Client: The target is 6-carboxy-5,6,7,8-tetrahydropterin synthase, with this sequence: MWELTKSFHFEAAHSLKGTTLGENSEEIHGHSFRAEVTIRGMPDPATGMVMDLGLLERKIADVRKALDHKFLNKIEAIGLPTLENLSRYIWDSVQGAGDVTRVSVHRDSCGESCTYFGPQSK

The starting minibinder is: GSKRLNRILAEIDREARKLIKNEDYEDAAEYLRDKREKYEGSFNAREQRRFEQVMDALDEIAVVKLVKQEERQEKGGENNNV

A model of the two together, with the target as the first chain:
Amino acid sequence: MWELTKSFHFEAAHSLKGTTLGENSEEIHGHSFRAEVTIRGMPDPATGMVMDLGLLERKIADVRKALDHKFLNKIEAIGLPTLENLSRYIWDSVQGAGDVTRVSVHRDSCGESCTYFGPQSK
Amino acid sequence: GSKRLNRILAEIDREARKLIKNEDYEDAAEYLRDKREKYEGSFNAREQRRFEQVMDALDEIAVVKLVKQEERQEKGGENNNV
């Protein structure tokens, strides 16, 4: 069993309301994010590859275009633009690109990340 | 060393702020992305954290201004200015 990971970067703005300190952050903040998409499988004997990464690259290009230079709060499918919701959004956006086992989103400037393993299905 | 990182960061700050001052916000954000890619793997852990902190501060300015500019266009601001 093999895993393959493809990463990409995007920069976006967001506002998080209702902070845990009782403060309401109404200001818009911009960050650079790094996302990783991991697929798993067995290499096809004919190609030696788990999958054609071109399909994954196309889905990644589409989701990056949807996120890059955007105000994340206006993307209703994300909900509140938390790392958790971003990782789930990217997970949903790359479905069909093989057996995606996890998606992670990182804010490398502060060492924070979230990894989504998909809906619990056992 | 730290002298090299200081020179790199000073150049990036100067060029990014020049683009921001000219209201070339998409170019500023793209410039910052290109520099992140250029220096990927170039720094030890301490240097990388400082690099990322400075880059994120510049992205804060450039990306927020870009998003606000695009929001004005979406709210019915025509392509202003001929």

Consultant: Every structure and binding effect discussed here comes from computation, not from measurement.

Client: Is E60G, in the binder's third helix, a gain-of-affinity substitution?

Consultant: Yes, predicted affinity improves. The starting binder has no reliable placement on the target, whereas this variant settles into one, with Gly60 just grazing the target's Gly30 and His31. The helix probably passes too close there to accommodate a glutamate. The E60G variant becomes the parent sequence.

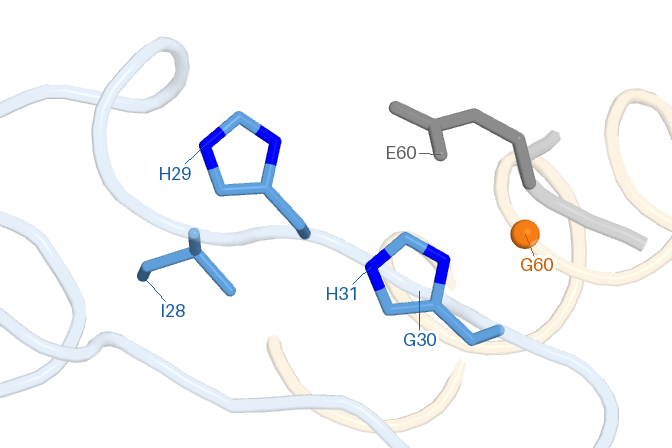
E60G, with the old side chain in gray, the new residue in orange, and target residues Ile28, His29, Gly30 and His31 in blue. Only one of the repeated predictions is pictured each time, with dashes for its possible hydrogen bonds; a bond that most other predictions lack is treated as absent in the text.

Client: Does R36M, in the second helix, leave binding unchanged?

Consultant: No, predicted binding goes down sharply. The binder's Arg36 hydrogen-bonds to the target's Ser32, and with methionine the model finds no convincing bound arrangement. Methionine keeps much of the length but cannot donate a hydrogen bond, which suggests that the polar tip matters.

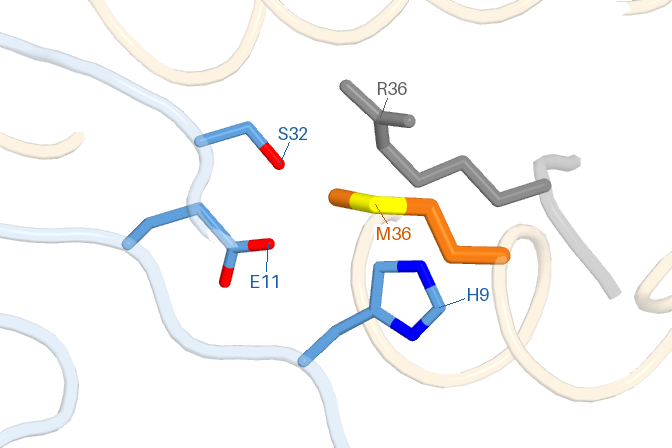
R36M beside the target's His9, Glu11 and Ser32.

Client: Would R36F be considered an affinity-maturing change?

Consultant: No, it severely erodes computed affinity, and the binder's placement again becomes uncertain. An aromatic ring cannot replace the hydrogen bond to target Ser32 either. Hydrophobic bulk, flexible or rigid, seems a poor substitute here, so Arg36 stays.

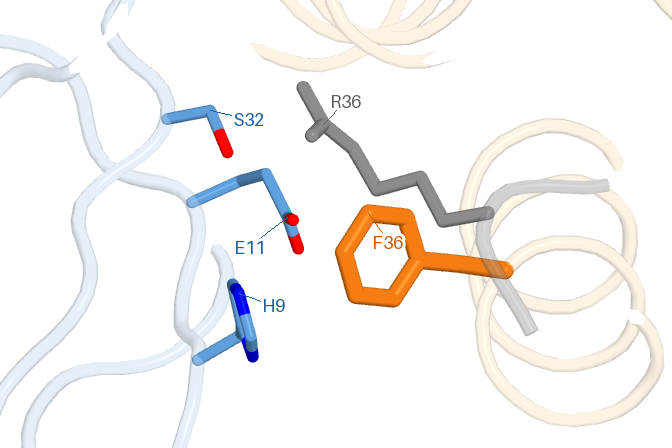
R36F with target residues His9, Glu11 and Ser32.

Client: Back in the third helix, does V63N bring a gain in affinity?

Consultant: No, it greatly reduces predicted affinity. The binder's Val63 nestles against the target's Glu11, Ala12, Gly30 and His69, while the asparagine variant has no dependable docking. Asparagine is similar in size, so the likely cost is burying a polar amide where a nonpolar group fits.

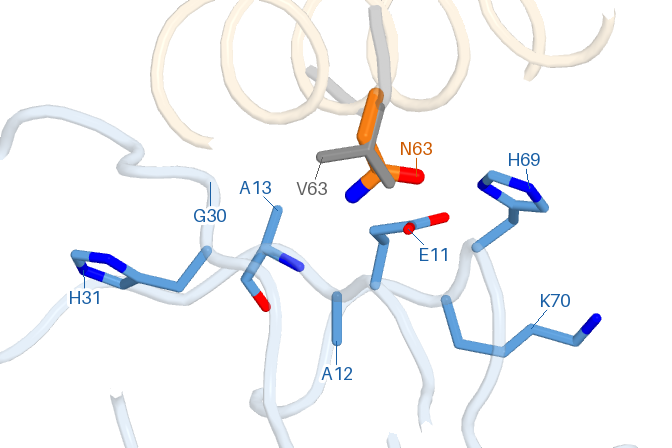
V63N among target residues including Glu11, Ala12, Gly30 and His69.

Client: Is binding unchanged by V64H, one position along?

Consultant: No, modelled binding falls steeply. The binder's Val64 rests on the target's Ile28 and His29, and histidine leaves the complex without a well-defined structure. A larger, more polar ring presumably fits poorly against the isoleucine.

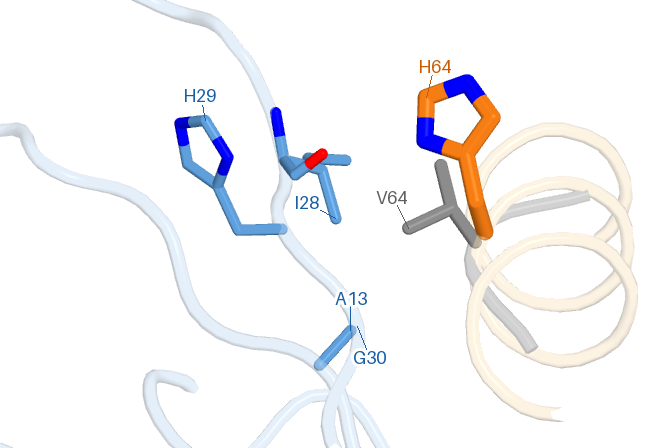
V64H near the target's Ala13, Ile28, His29 and Gly30.

Client: Would V67W count as affinity maturation?

Consultant: No, it erodes predicted affinity. Val67, a turn farther along the binder's third helix, lies against the target's Ala13, Lys70 and Phe71. With tryptophan, no trustworthy binding mode emerges. Both side chains are hydrophobic, so size or shape is the probable problem.

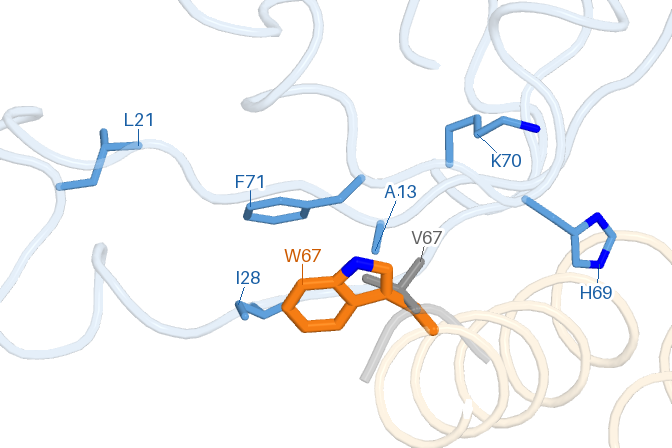
V67W surrounded by target residues including Ala13, Lys70 and Phe71.

Client: Is Q53R, earlier in that helix, a gain-of-affinity mutation?

Consultant: No, computed affinity is essentially unchanged. The binder's Gln53 leans on the target's Ser109, which arginine only brushes. Elsewhere, binder Arg33 gains a hydrogen bond to target His69. The two changes may offset each other, or both may be minor. The parent sequence keeps Gln53.

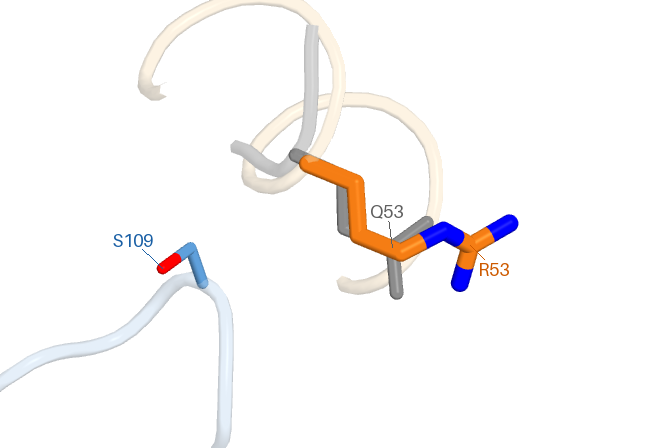
Q53R next to the target's Ser109.

Client: Does D56E leave binding as it is?

Consultant: No, binding is predicted to go down. Asp56, in the binder's third helix, hydrogen-bonds to the backbone of target Ser32, forms a salt bridge with target Arg107, and both touches and hydrogen-bonds to target Ser109. The glutamate variant cannot be placed with any certainty. Its charge is the same, so the extra methylene probably carries the carboxylate out of register with those partners.

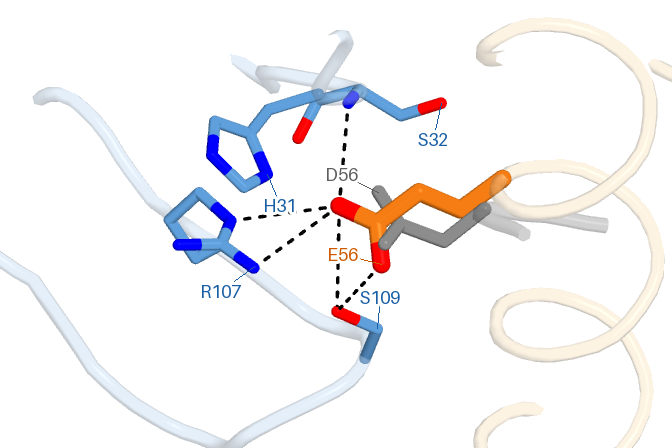
D56E with the target's His31, Ser32, Arg107 and Ser109.

Client: Would E52S be an affinity-maturing change?

Consultant: No, it erodes modelled affinity. Glu52, in the binder's third helix, sits against the target's Asp108 despite their shared negative charge, while serine contacts target Ser109 instead. Removing a repulsion might be expected to help, so the contacts do not readily explain this result. Glu52 stays.

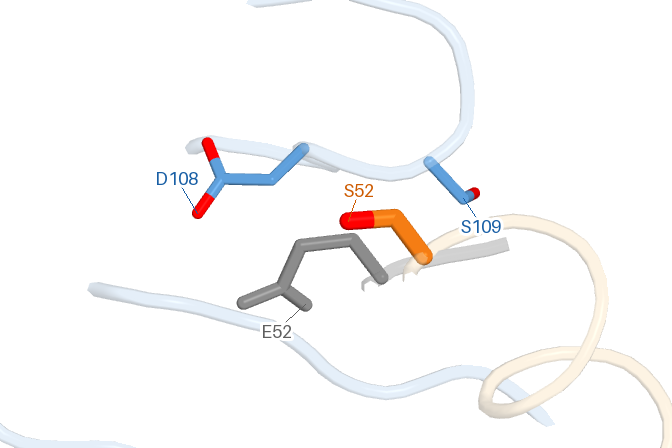
E52S alongside target residues Asp108 and Ser109.

Client: Is D59A a gain-of-affinity substitution?

Consultant: Yes, predicted affinity improves. Asp59, also in the binder's third helix, presses a negative charge against the target's Glu11. Alanine keeps the contact without the charge, and binder Arg36 now also lies against target His9. Relief of the repulsion is the likely benefit, perhaps helped by alanine's preference for helices. The parent sequence now carries E60G+D59A.

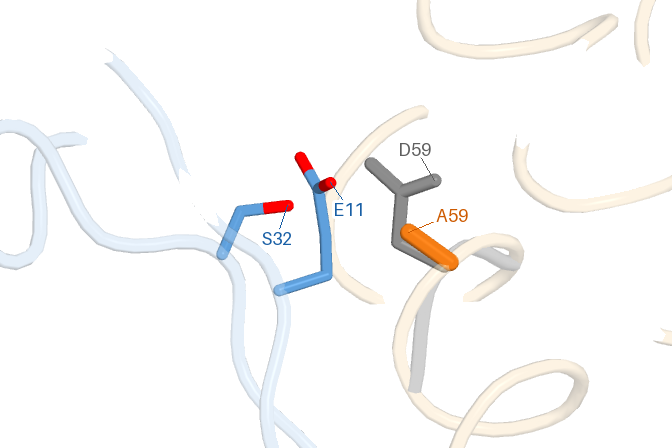
D59A beside the target's Glu11 and Ser32.

Client: On that background, does D56L leave binding unchanged?

Consultant: No, computed binding drops a long way. In this parent sequence, Asp56 hydrogen-bonds to the target's Ser32 backbone and touches its Ser109. Leucine has a similar branched shape but cannot make that bond, and the variant has no settled position. Together with D56E, this suggests that the site needs both short reach and a hydrogen-bond acceptor.

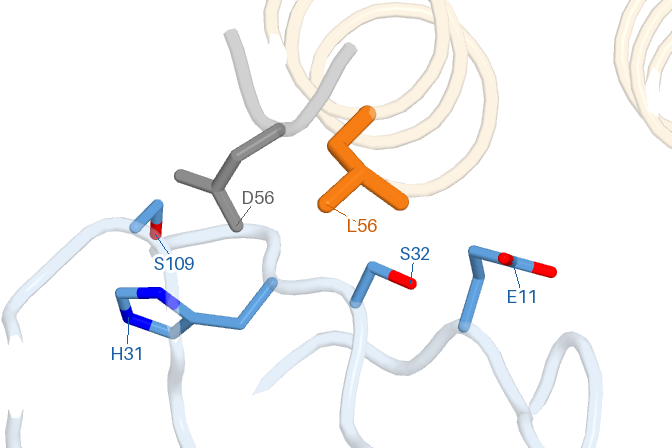
D56L near target residues Glu11, His31, Ser32 and Ser109.

Client: Would E74S, toward the end of the third helix, mature affinity?

Consultant: No, predicted affinity stays about flat. The binder's Glu74 forms a salt bridge with the target's Lys74, whereas serine makes no lasting contact. That bridge seems to add little, as is common for ion pairs exposed to water. The mutation is not carried forward.

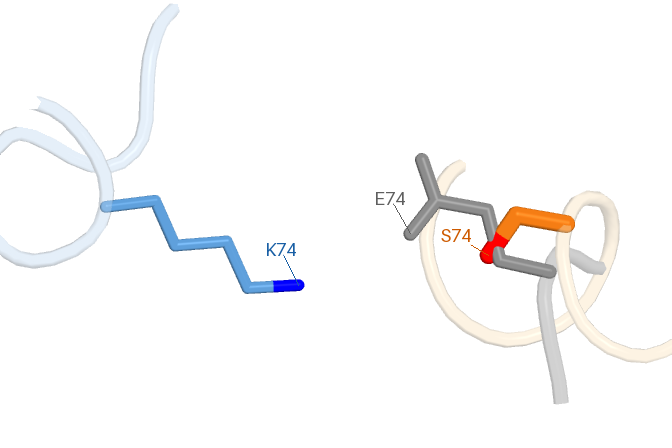
E74S on the binder, with Lys74 of the target.

Client: Is there an affinity gain from R33V, in the second helix?

Consultant: No, it cuts predicted affinity drastically. The binder's Arg33 forms salt bridges with the target's Glu11 and Asp68 and hydrogen-bonds to its His69, while lying against the like-charged target Arg64. Short, uncharged valine can supply none of those polar links, and no reliable complex is predicted. They evidently outweigh any repulsion between the arginines.

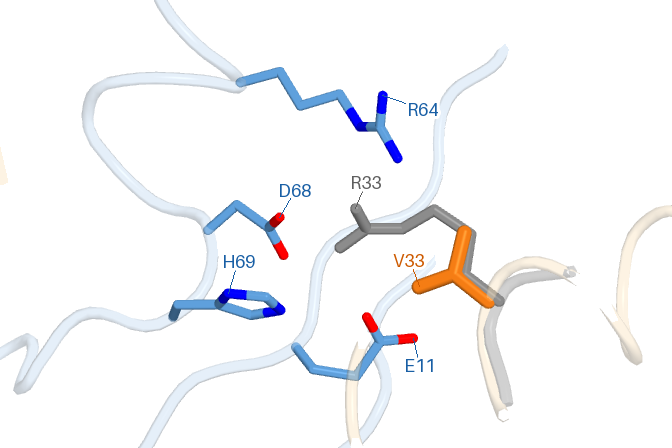
R33V laid onto the parent sequence's pose, with the target's Glu11, Arg64, Asp68 and His69.

Client: The next step returns to V63N, now with D59A present. Does it leave binding unchanged?

Consultant: No, modelled binding again goes down sharply, though this time the variant has a defined position. The binder's Val63 contacts the target's Glu11, Ala12 and His69. Asparagine still touches Glu11 and hydrogen-bonds to His69, but loses Ala12. The new hydrogen bond apparently cannot repay the lost nonpolar packing, so valine stays.

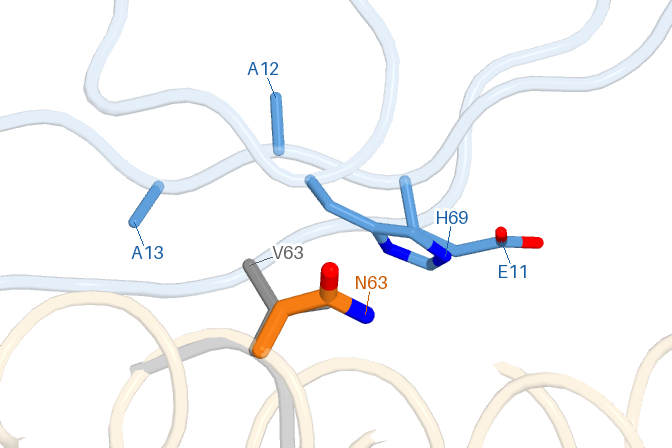
V63N with target residues Glu11, Ala12, Ala13 and His69.

Client: Would A29L, in the second helix, be considered affinity-maturing?

Consultant: Yes, it matures predicted affinity by a large margin. The binder's Ala29 reaches only the target's His69, while leucine spans both that residue and target Glu11. The longer nonpolar side chain probably fills space that alanine leaves open. The parent sequence becomes E60G+D59A+A29L.

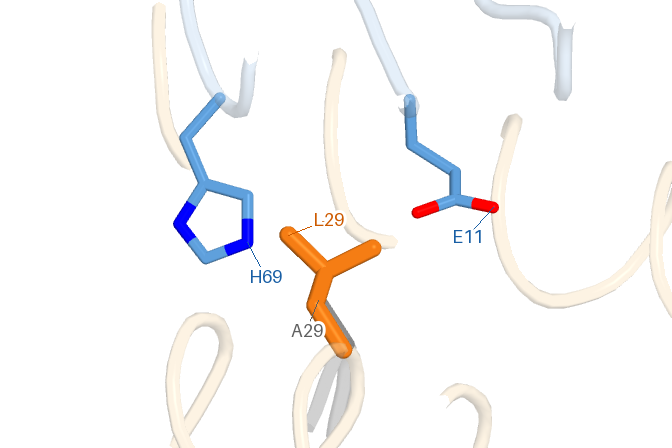
A29L beside the target's Glu11 and His69.

Client: Does E26Q, a turn earlier, leave binding unchanged?

Consultant: Yes, predicted binding is about the same. Glutamate and glutamine at binder position 26 both merely skim the target's His69, so the charge there appears to matter little. The parent sequence retains Glu26.

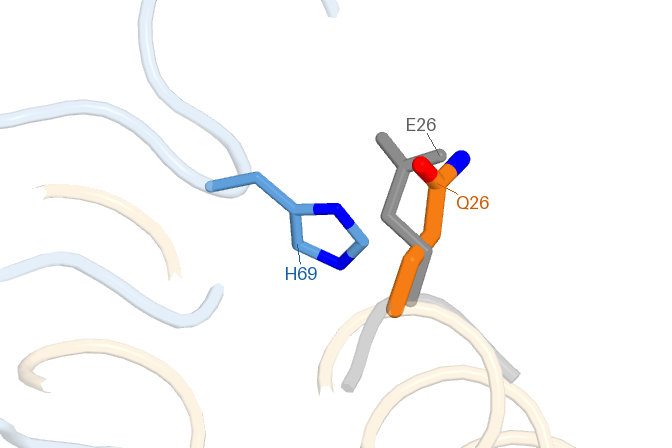
E26Q near the target's His69.

Client: Is K68S, in the third helix, a gain-of-affinity substitution?

Consultant: No, computed affinity is effectively unchanged. The binder's Lys68 makes only glancing contact with the target's Ile28, and serine has no persistent partner. There seems to be little to lose, and the mutation is not kept.

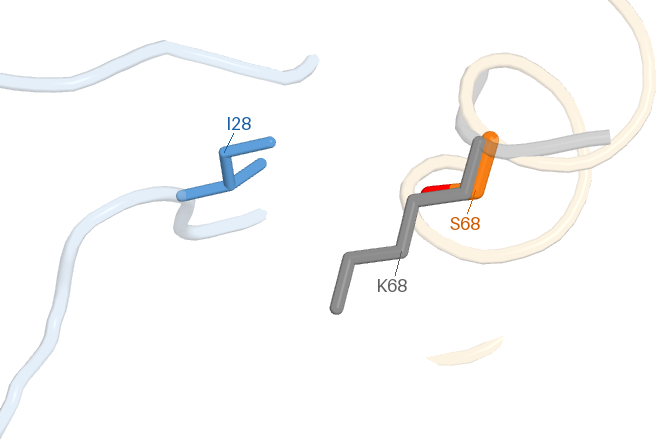
K68S next to the target's Ile28.

Client: Which design comes out best overall?

Consultant: The one carrying A29L+D59A+E60G. It is predicted to bind far better than the start, and its modelled interface is well defined. Its sequence is: GSKRLNRILAEIDREARKLIKNEDYEDALEYLRDKREKYEGSFNAREQRRFEQVMDALAGIAVVKLVKQEERQEKGGENNNV

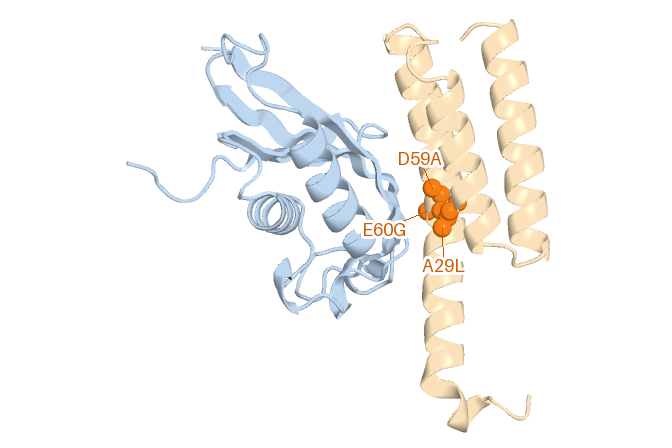
The whole final complex, with the target in pale blue, the binder in pale orange, and the A29L, D59A and E60G sites as orange spheres.

Client: What does this target want from a binder?

Consultant: The predictions favor a close-fitting face built from the second and third helices. On the third, they favor small, uncharged residues at 59 and 60: alanine against the target's Glu11, and glycine by its Gly30 and His31. Compact nonpolar side chains follow, with binder Val63 on target Ala12, Gly30 and His69, binder Val64 on target Ile28 and His29, and binder Val67 on target Ala13, Lys70 and Phe71. On the second helix, position 29 benefits from something larger, a leucine reaching target Glu11 and His69.

They also favor specific polar anchors. Binder Arg33 pairs with target Glu11 and Asp68, binder Arg36 hydrogen-bonds to target His9 and Ser32, and binder Asp56 holds the target's Ser32 backbone. Glutamate is preferred to serine at binder position 52, for unclear reasons. Binder Leu66 touches target His69 and binder Glu71 pairs with target Lys74, but no step tests their importance. Binder positions 26, 53, 68 and 74 each tolerate the one mutation tried.

The predictions argue against acidic residues at binder positions 59 and 60, polar or bulky replacements for the interface valines, hydrophobic replacements for the two arginines, and a longer or nonpolar side chain in place of Asp56.